Q: The target is a DUF3316 domain-containing protein from Thalassotalea.

Target sequence: MKNLASTLAILTSLYVHCAFAQGTTIELPLMEDARVFYQDTAKLPYVANFYTRSSQQEIVAFYRDSLGEVTSQETKRGRLTLHFANADVQYRVVISQQNNMRQVDIIAQ

Starting nanobody: EVQLVESGGGLVQAGESLRLSCAASGSIDDIDFMGWYRQPPGKQREGVAAINADDIPFYAESVKGRFAISKANAKNTVYLQMNSLRPEDTAVYYCKVLDDDGAYWGQGTQVTVSS

Predicted starting complex, target first:
Amino acid sequence: MKNLASTLAILTSLYVHCAFAQGTTIELPLMEDARVFYQDTAKLPYVANFYTRSSQQEIVAFYRDSLGEVTSQETKRGRLTLHFANADVQYRVVISQQNNMRQVDIIAQ
Amino acid sequence: EVQLVESGGGLVQAGESLRLSCAASGSIDDIDFMGWYRQPPGKQREGVAAINADDIPFYAESVKGRFAISKANAKNTVYLQMNSLRPEDTAVYYCKVLDDDGAYWGQGTQVTVSS
């Protein structure tokens, strides 16, 4: 991540009396075997897309371990979408099956 | 709900160009990403190019400098301009849209590049 923290010192010379605490650093969990196509983390929503040879069950288990309980899920046209809330961040994980591989989109917002 | 219709595939010779189009039904304003993927013969589907809501493109290394992704928001359409085509670009090309409901895939359009 680029180092842009130096601007905070300038703002503290103002009379601002309610600085929000810096929120949780938002990271996109990626599976160990992920083959990443793209990762867009310049601004929210953060999105990454990758392929994995892991099964759908293994992908679900990974994200439950990383992000906690699934808050909702749905299936459309054979694609599973999982929703998570973790540290005030909303995550979606979309799993598209393609023969022996799965494509995964993870979105944080 | 989003539905995708791809067009523009065909048979061309190496060095030639093709332009793929993918028309999406639904509001493009809710779309997180649109993109193109391809599946070469006997191989797994791979990413080619994607474009986000702010028109920032992302490319696979193998196509950088040769392919250009763009979209026309008023038409809910994403394009892939493919220049300097090589036989290795032979594949079925699939359009994908990621919105707040999930990922949507088109039916695919065949691109064949002869040497």

A: The structures and binding effects described here, however plausible, are computed rather than measured.

Q: With chains numbered sequentially, the first step edits the binder with Phe33Leu, Lys96Leu and Ala103Leu. Phe33 rests against target Tyr38, Asp40 and Val47, Lys96 bonds to target Gln103 and Asp105, and Ala103 has a backbone hydrogen bond with target Arg79. Is this variant worth pursuing?

A: No, predicted binding is far worse, and no reliable pose emerges. Losing Lys96's salt bridge to target Asp105 is a plausible cause, though the edits aren't separated.

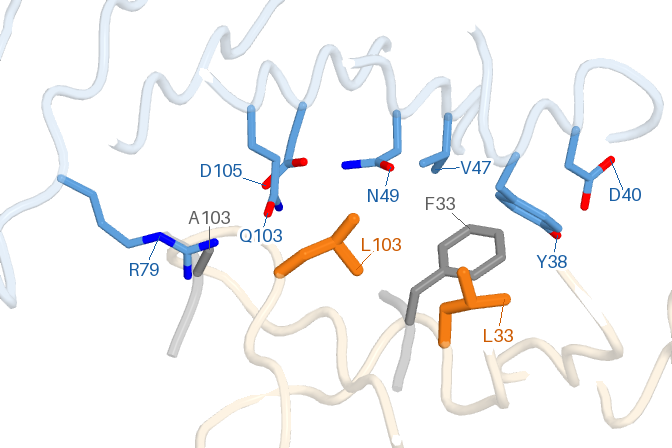
Ala103Leu and Phe33Leu near target Tyr38 and Arg79, with old side chains gray, new ones orange and target residues blue. Throughout, dashed lines are the polar contacts of just the one model drawn; some don't hold up in repeat predictions, and the text doesn't count them.

Q: Binder Leu98 lies against target Asp105 and Ile107, while binder Asp100 grazes target Arg92. Is Leu98His with Asp100Ala harmful or helpful?

A: Very harmful in the prediction, which cannot place the binder with confidence. Polar histidine may suit target Ile107 poorly.

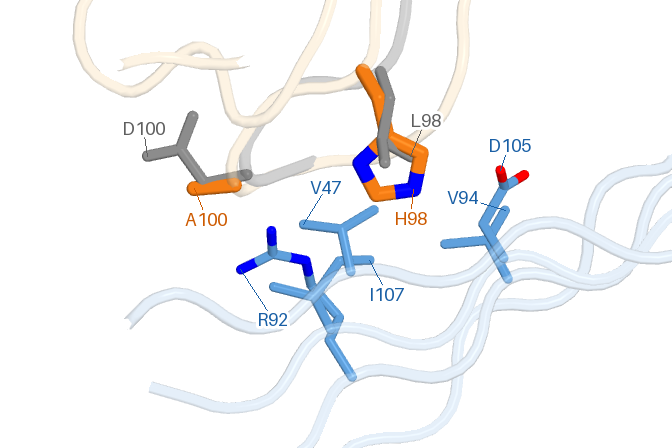
Leu98His and Asp100Ala near target Arg92, Asp105 and Ile107.

Q: Binder Ala50 contacts target Phe37 and Tyr38, binder Phe58 covers target Tyr38 and Asp40, and binder Ala103 bonds to target Arg79. Do Ala50Gly, Phe58Leu and Ala103Pro retain, exceed or fall short of the starting binding?

A: They roughly retain it, as modelled, and are not kept. Gly50 loosens its contacts, but Leu58 meets target Phe37 and Tyr38, and Pro103 trades the hydrogen bond for packing. Gains may offset losses.

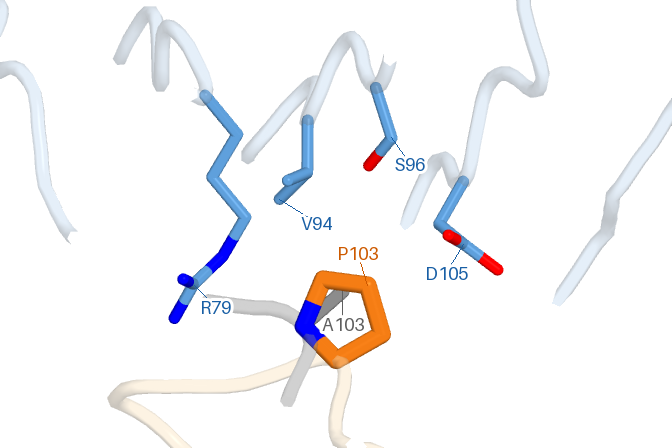
Ala103Pro near target Arg79 and Val94.

Q: Next come Asn52Leu, Phe58Val and Tyr104Phe. Asn52 hydrogen-bonds to target Asp40, which Phe58 also touches, and Tyr104 brushes target Lys76 and Arg77. Are they worth pursuing?

A: No, computed binding is far worse. No dependable pose explains it, but leucine cannot replace asparagine's side-chain hydrogen bonding.

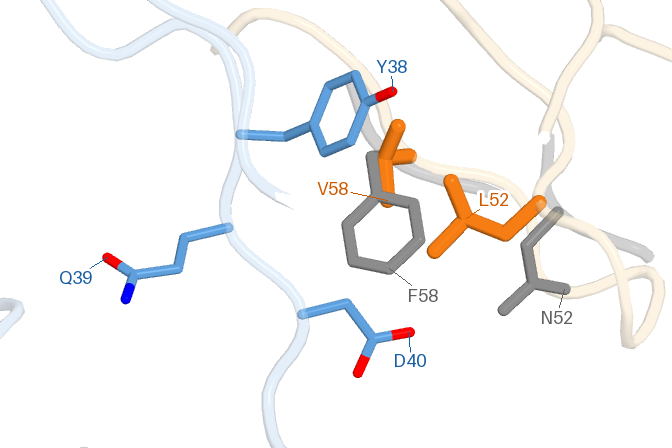
Phe58Val and Asn52Leu near target Tyr38 and Asp40.

Q: Does Phe58Ser with Asp99Trp help or harm? Phe58 covers target Tyr38 and Asp40, and Asp99 has a backbone bond with target Arg92.

A: It is predicted to harm greatly. Trp99 keeps that bond, but binder Ser58 and Phe33 both lack packing against target Asp40. Serine may be too small to cover this patch.

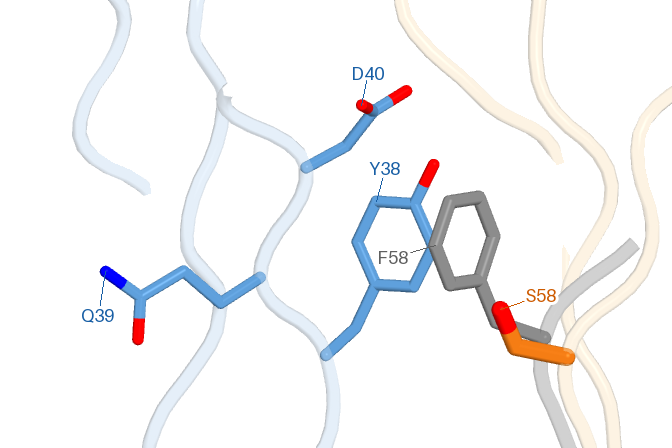
Phe58Ser near target Tyr38 and Asp40.

Q: Binder Phe33 contacts target Tyr38, Asp40 and Val47, binder Tyr59 skims target Phe37, and binder Leu98 meets target Asp105 and Ile107. How do Phe33Gln, Tyr59Met and Leu98Tyr compare with the start?

A: They fall far short in predicted binding, with no trustworthy pose. Both variants replacing Leu98 fare badly, hinting that its site prefers leucine to a ring.

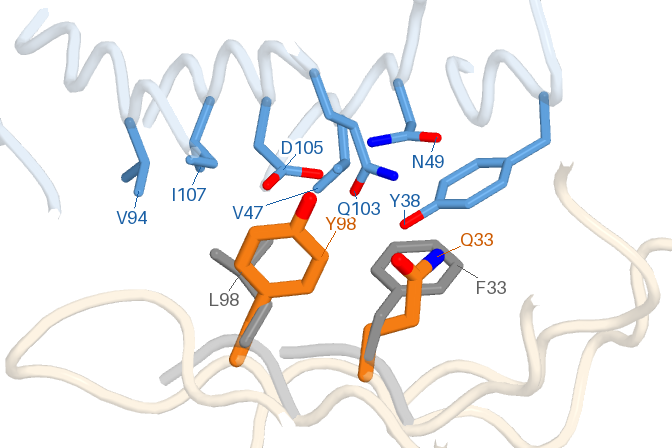
Leu98Tyr and Phe33Gln, overlaid on the earlier design's pose, near target Tyr38 and Ile107.

Q: Is Tyr59Ile with Asp101Gln worth pursuing? Tyr59 lightly touches target Phe37, and Asp101 forms a salt bridge with target Lys76.

A: No, it is expected to bind worse. Ile59 has no lasting contact, and neutral Gln101 loses the bridge. Either could contribute.

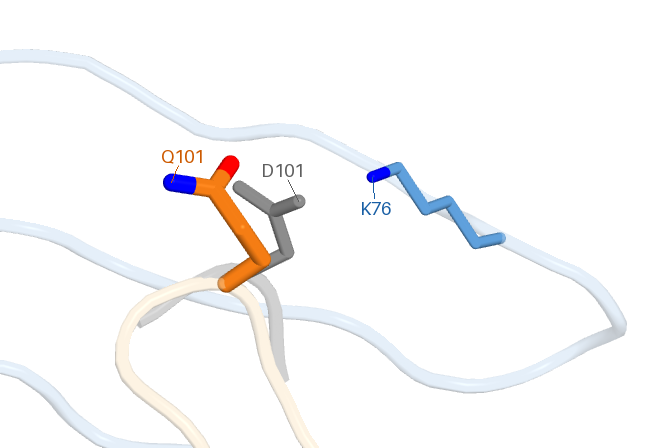
Asp101Gln near target Lys76.

Q: Phe33Thr and Ala50Trp alter two residues touching target Tyr38, with Ala50 also against target Phe37. Harmful or helpful?

A: Strongly harmful, as computed. Trp50 keeps both aromatic partners, but Thr33 disengages and binder Phe58 leaves target Asp40. Tryptophan's bulk may displace its neighbours.

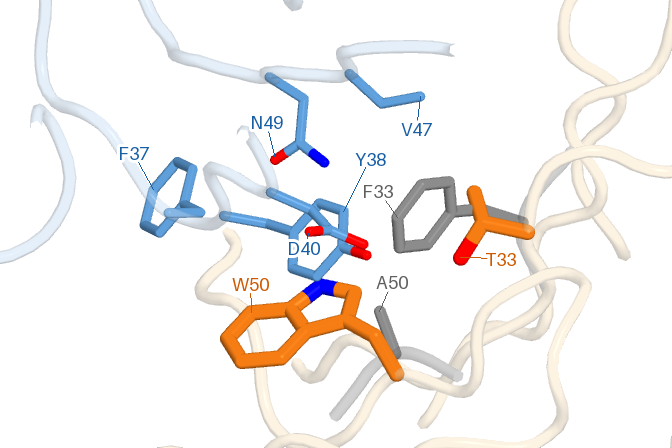
Ala50Trp and Phe33Thr near target Phe37 and Tyr38.

Q: How do Phe33Val, Asp101Glu and Ala103Leu measure up to the start? Phe33 sits on target Tyr38, Asp40 and Val47, Asp101 pairs with target Lys76, and Ala103 bonds to target Arg79.

A: They exceed its predicted binding, giving the best design so far. Leu103 keeps the backbone bond and adds packing against target Arg79, Val94 and Asp105, while Val33 still reaches target Tyr38 and Val47. The added packing may outweigh the salt bridge that Glu101 gives up.

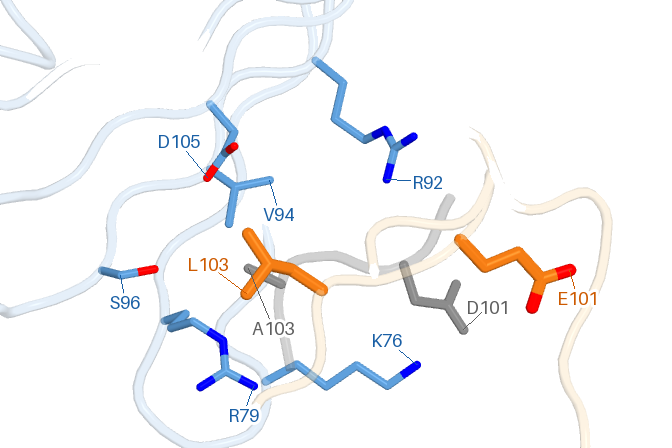
Ala103Leu and Asp101Glu near target Lys76, Arg79 and Val94.

Q: On that new background, are Asp54Glu, Tyr59Phe and Asp99Asn worth pursuing? Asp54 pairs with target Lys43, Tyr59 grazes target Phe37, and Asp99 bonds to target Arg92.

A: No, modelled binding is worse. Glu54 touches the lysine without a salt bridge, the other two keep their contacts, and binder Tyr37 loses packing with target Gln103. The cause is unclear.

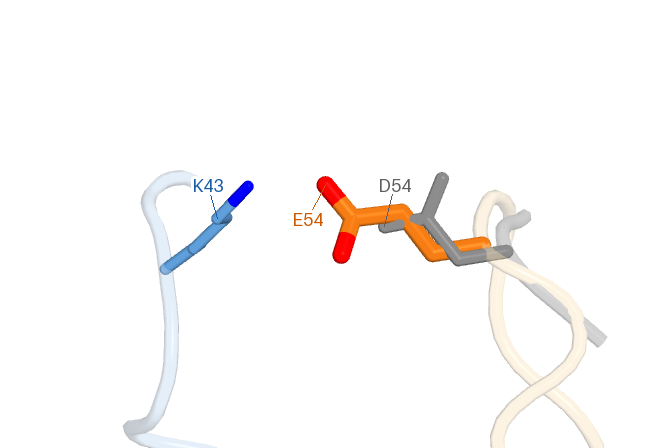
Asp54Glu near target Lys43.

Q: Asp54Gly and Asp99Pro replace those same partners of target Lys43 and Arg92. Do they help or harm?

A: Neither; the prediction is roughly neutral, and they are not kept. Gly54 loses contact, while Pro99 retains the backbone bond to target Arg92 and binder Gly102 adds another. The salt bridge appears dispensable.

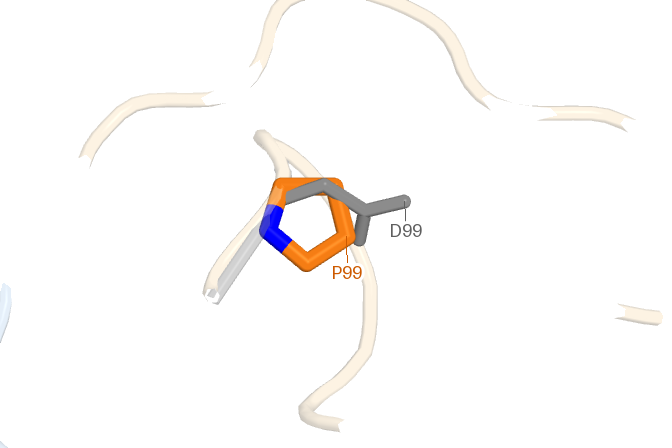
Asp99Pro, with no target residue near enough to draw.

Q: Binder Tyr59 only brushes target Phe37, as binder Asp100 and Gly102 do target Arg92. Do Tyr59Phe, Asp100Asn and Gly102Ile match, exceed or trail the best design so far?

A: They trail far behind in predicted binding. Asn100 gains a backbone bond with target Arg92 and the others make only glancing contact, so the contacts don't explain it. Isoleucine might strain the loop.

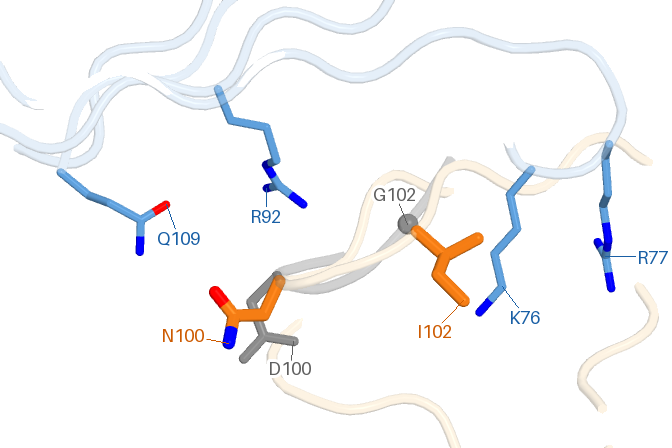
Asp100Asn and Gly102Ile near target Lys76, Arg77 and Arg92.

Q: Are Val33Ala, Ala53Ser and Glu101Val worth pursuing? Val33 contacts target Tyr38 and Val47, Ala53 has no steady partner, and Glu101 skims target Arg92.

A: Not for binding, which is predicted to be about unchanged, so they are dropped. Ala33 loses most of its contact, while Ser53 and Val101 stay peripheral. These positions seem fairly tolerant.

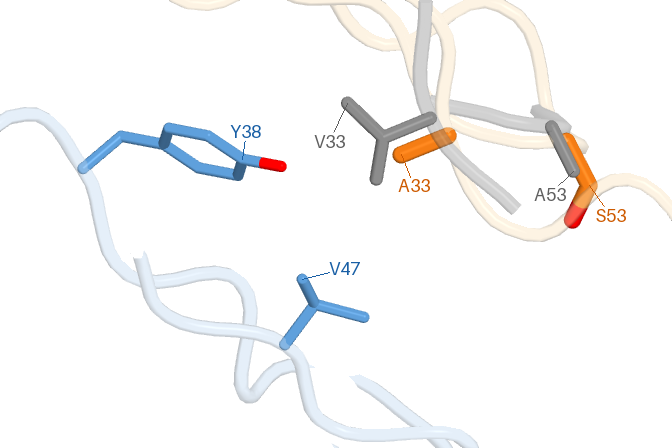
Val33Ala and Ala53Ser near target Tyr38 and Val47.

Q: Binder Asp32 now just grazes target Pro45 and Arg92, and binder Leu103 nestles against target Arg79, Val94 and Asp105. Is Asp32Trp with Leu103Tyr harmful or helpful?

A: Harmful, as modelled. Yet Trp32 reaches target Pro45, Ile107 and Gln109, and Tyr103 adds a hydrogen bond to target Asp105. Binder Lys96 loses its bond to target Gln103. The large rings may fit awkwardly despite their added contacts.

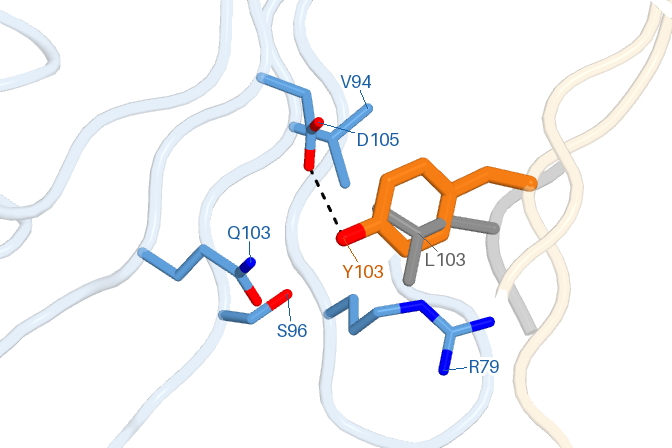
Leu103Tyr near target Arg79, Val94 and Asp105.

Q: Asp32Leu and Gly102Asp change two residues lightly touching target Arg92, with Asp32 also near target Pro45. How does binding compare with the best design so far?

A: It is predicted to exceed it, and both edits carry forward. Leu32 settles against target Pro45, and Asp102 forms salt bridges with target Lys76 and Arg77. A nonpolar group beside proline and an acid beside basic residues could both help.

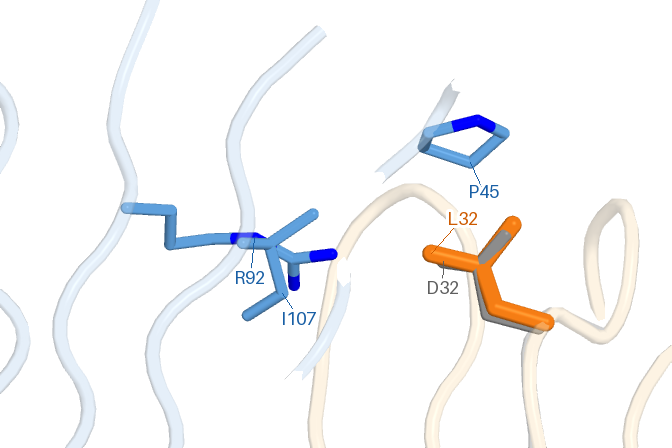
Asp32Leu near target Pro45, Arg92 and Ile107.

Q: Are Asn52Tyr, Asp100Tyr and Leu103Gln worth pursuing? Asn52 bonds to target Asp40, Asp100 now has a backbone bond with target Arg92, and Leu103 contacts target Arg79, Val94 and Asp105.

A: No, predicted binding is far worse. Tyr100 adds packing and Gln103 bonds to target Asp105, but Tyr52 loses its hydrogen bond. Binder Asp54 approaches the like-charged target Asp40, and binder Asp102 loses target Arg77. Disrupted polar pairing probably outweighs the gains.

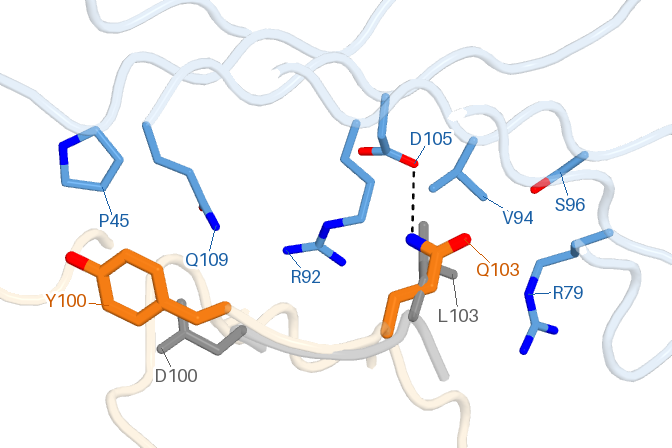
Leu103Gln and Asp100Tyr near target Pro45, Arg79, Arg92 and Asp105.

Q: Which design is best overall?

A: The one carrying Asp32Leu, Phe33Val, Asp101Glu, Gly102Asp and Ala103Leu, predicted to bind far better than the start: EVQLVESGGGLVQAGESLRLSCAASGSIDDILVMGWYRQPPGKQREGVAAINADDIPFYAESVKGRFAISKANAKNTVYLQMNSLRPEDTAVYYCKVLDDEDLYWGQGTQVTVSS

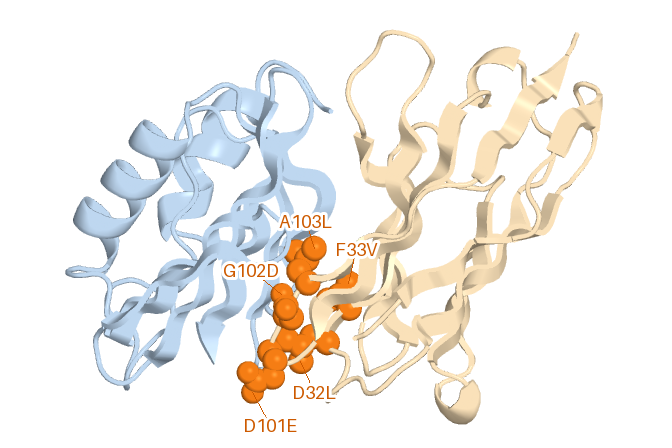
The final complex, with the target pale blue, the binder pale orange and side chains changed from the start as orange spheres.

Q: What does this target want from a binder?

A: The predictions favor medium-sized nonpolar side chains: binder Leu103 against target Arg79 and Val94, binder Leu98 against target Ile107, binder Leu32 against target Pro45, and binder Val33 against target Tyr38 and Val47. Binder Ala50 and Phe58 also cover target Tyr38, with the unedited framework residues Tyr37, Arg45 and Trp105 extending the interface.

They also favor matched polar partners: binder Asp102 with target Lys76 and Arg77, binder Lys96 with target Asp105, and binder Asn52 with target Asp40, alongside backbone bonds between binder positions 99 to 101 and target Arg92.

They disfavor variants with rings at binder positions 50, 98 or 103, small residues at 58, or replacements for Asn52 or Lys96. Since every step combines edits, each single-position preference remains an inference.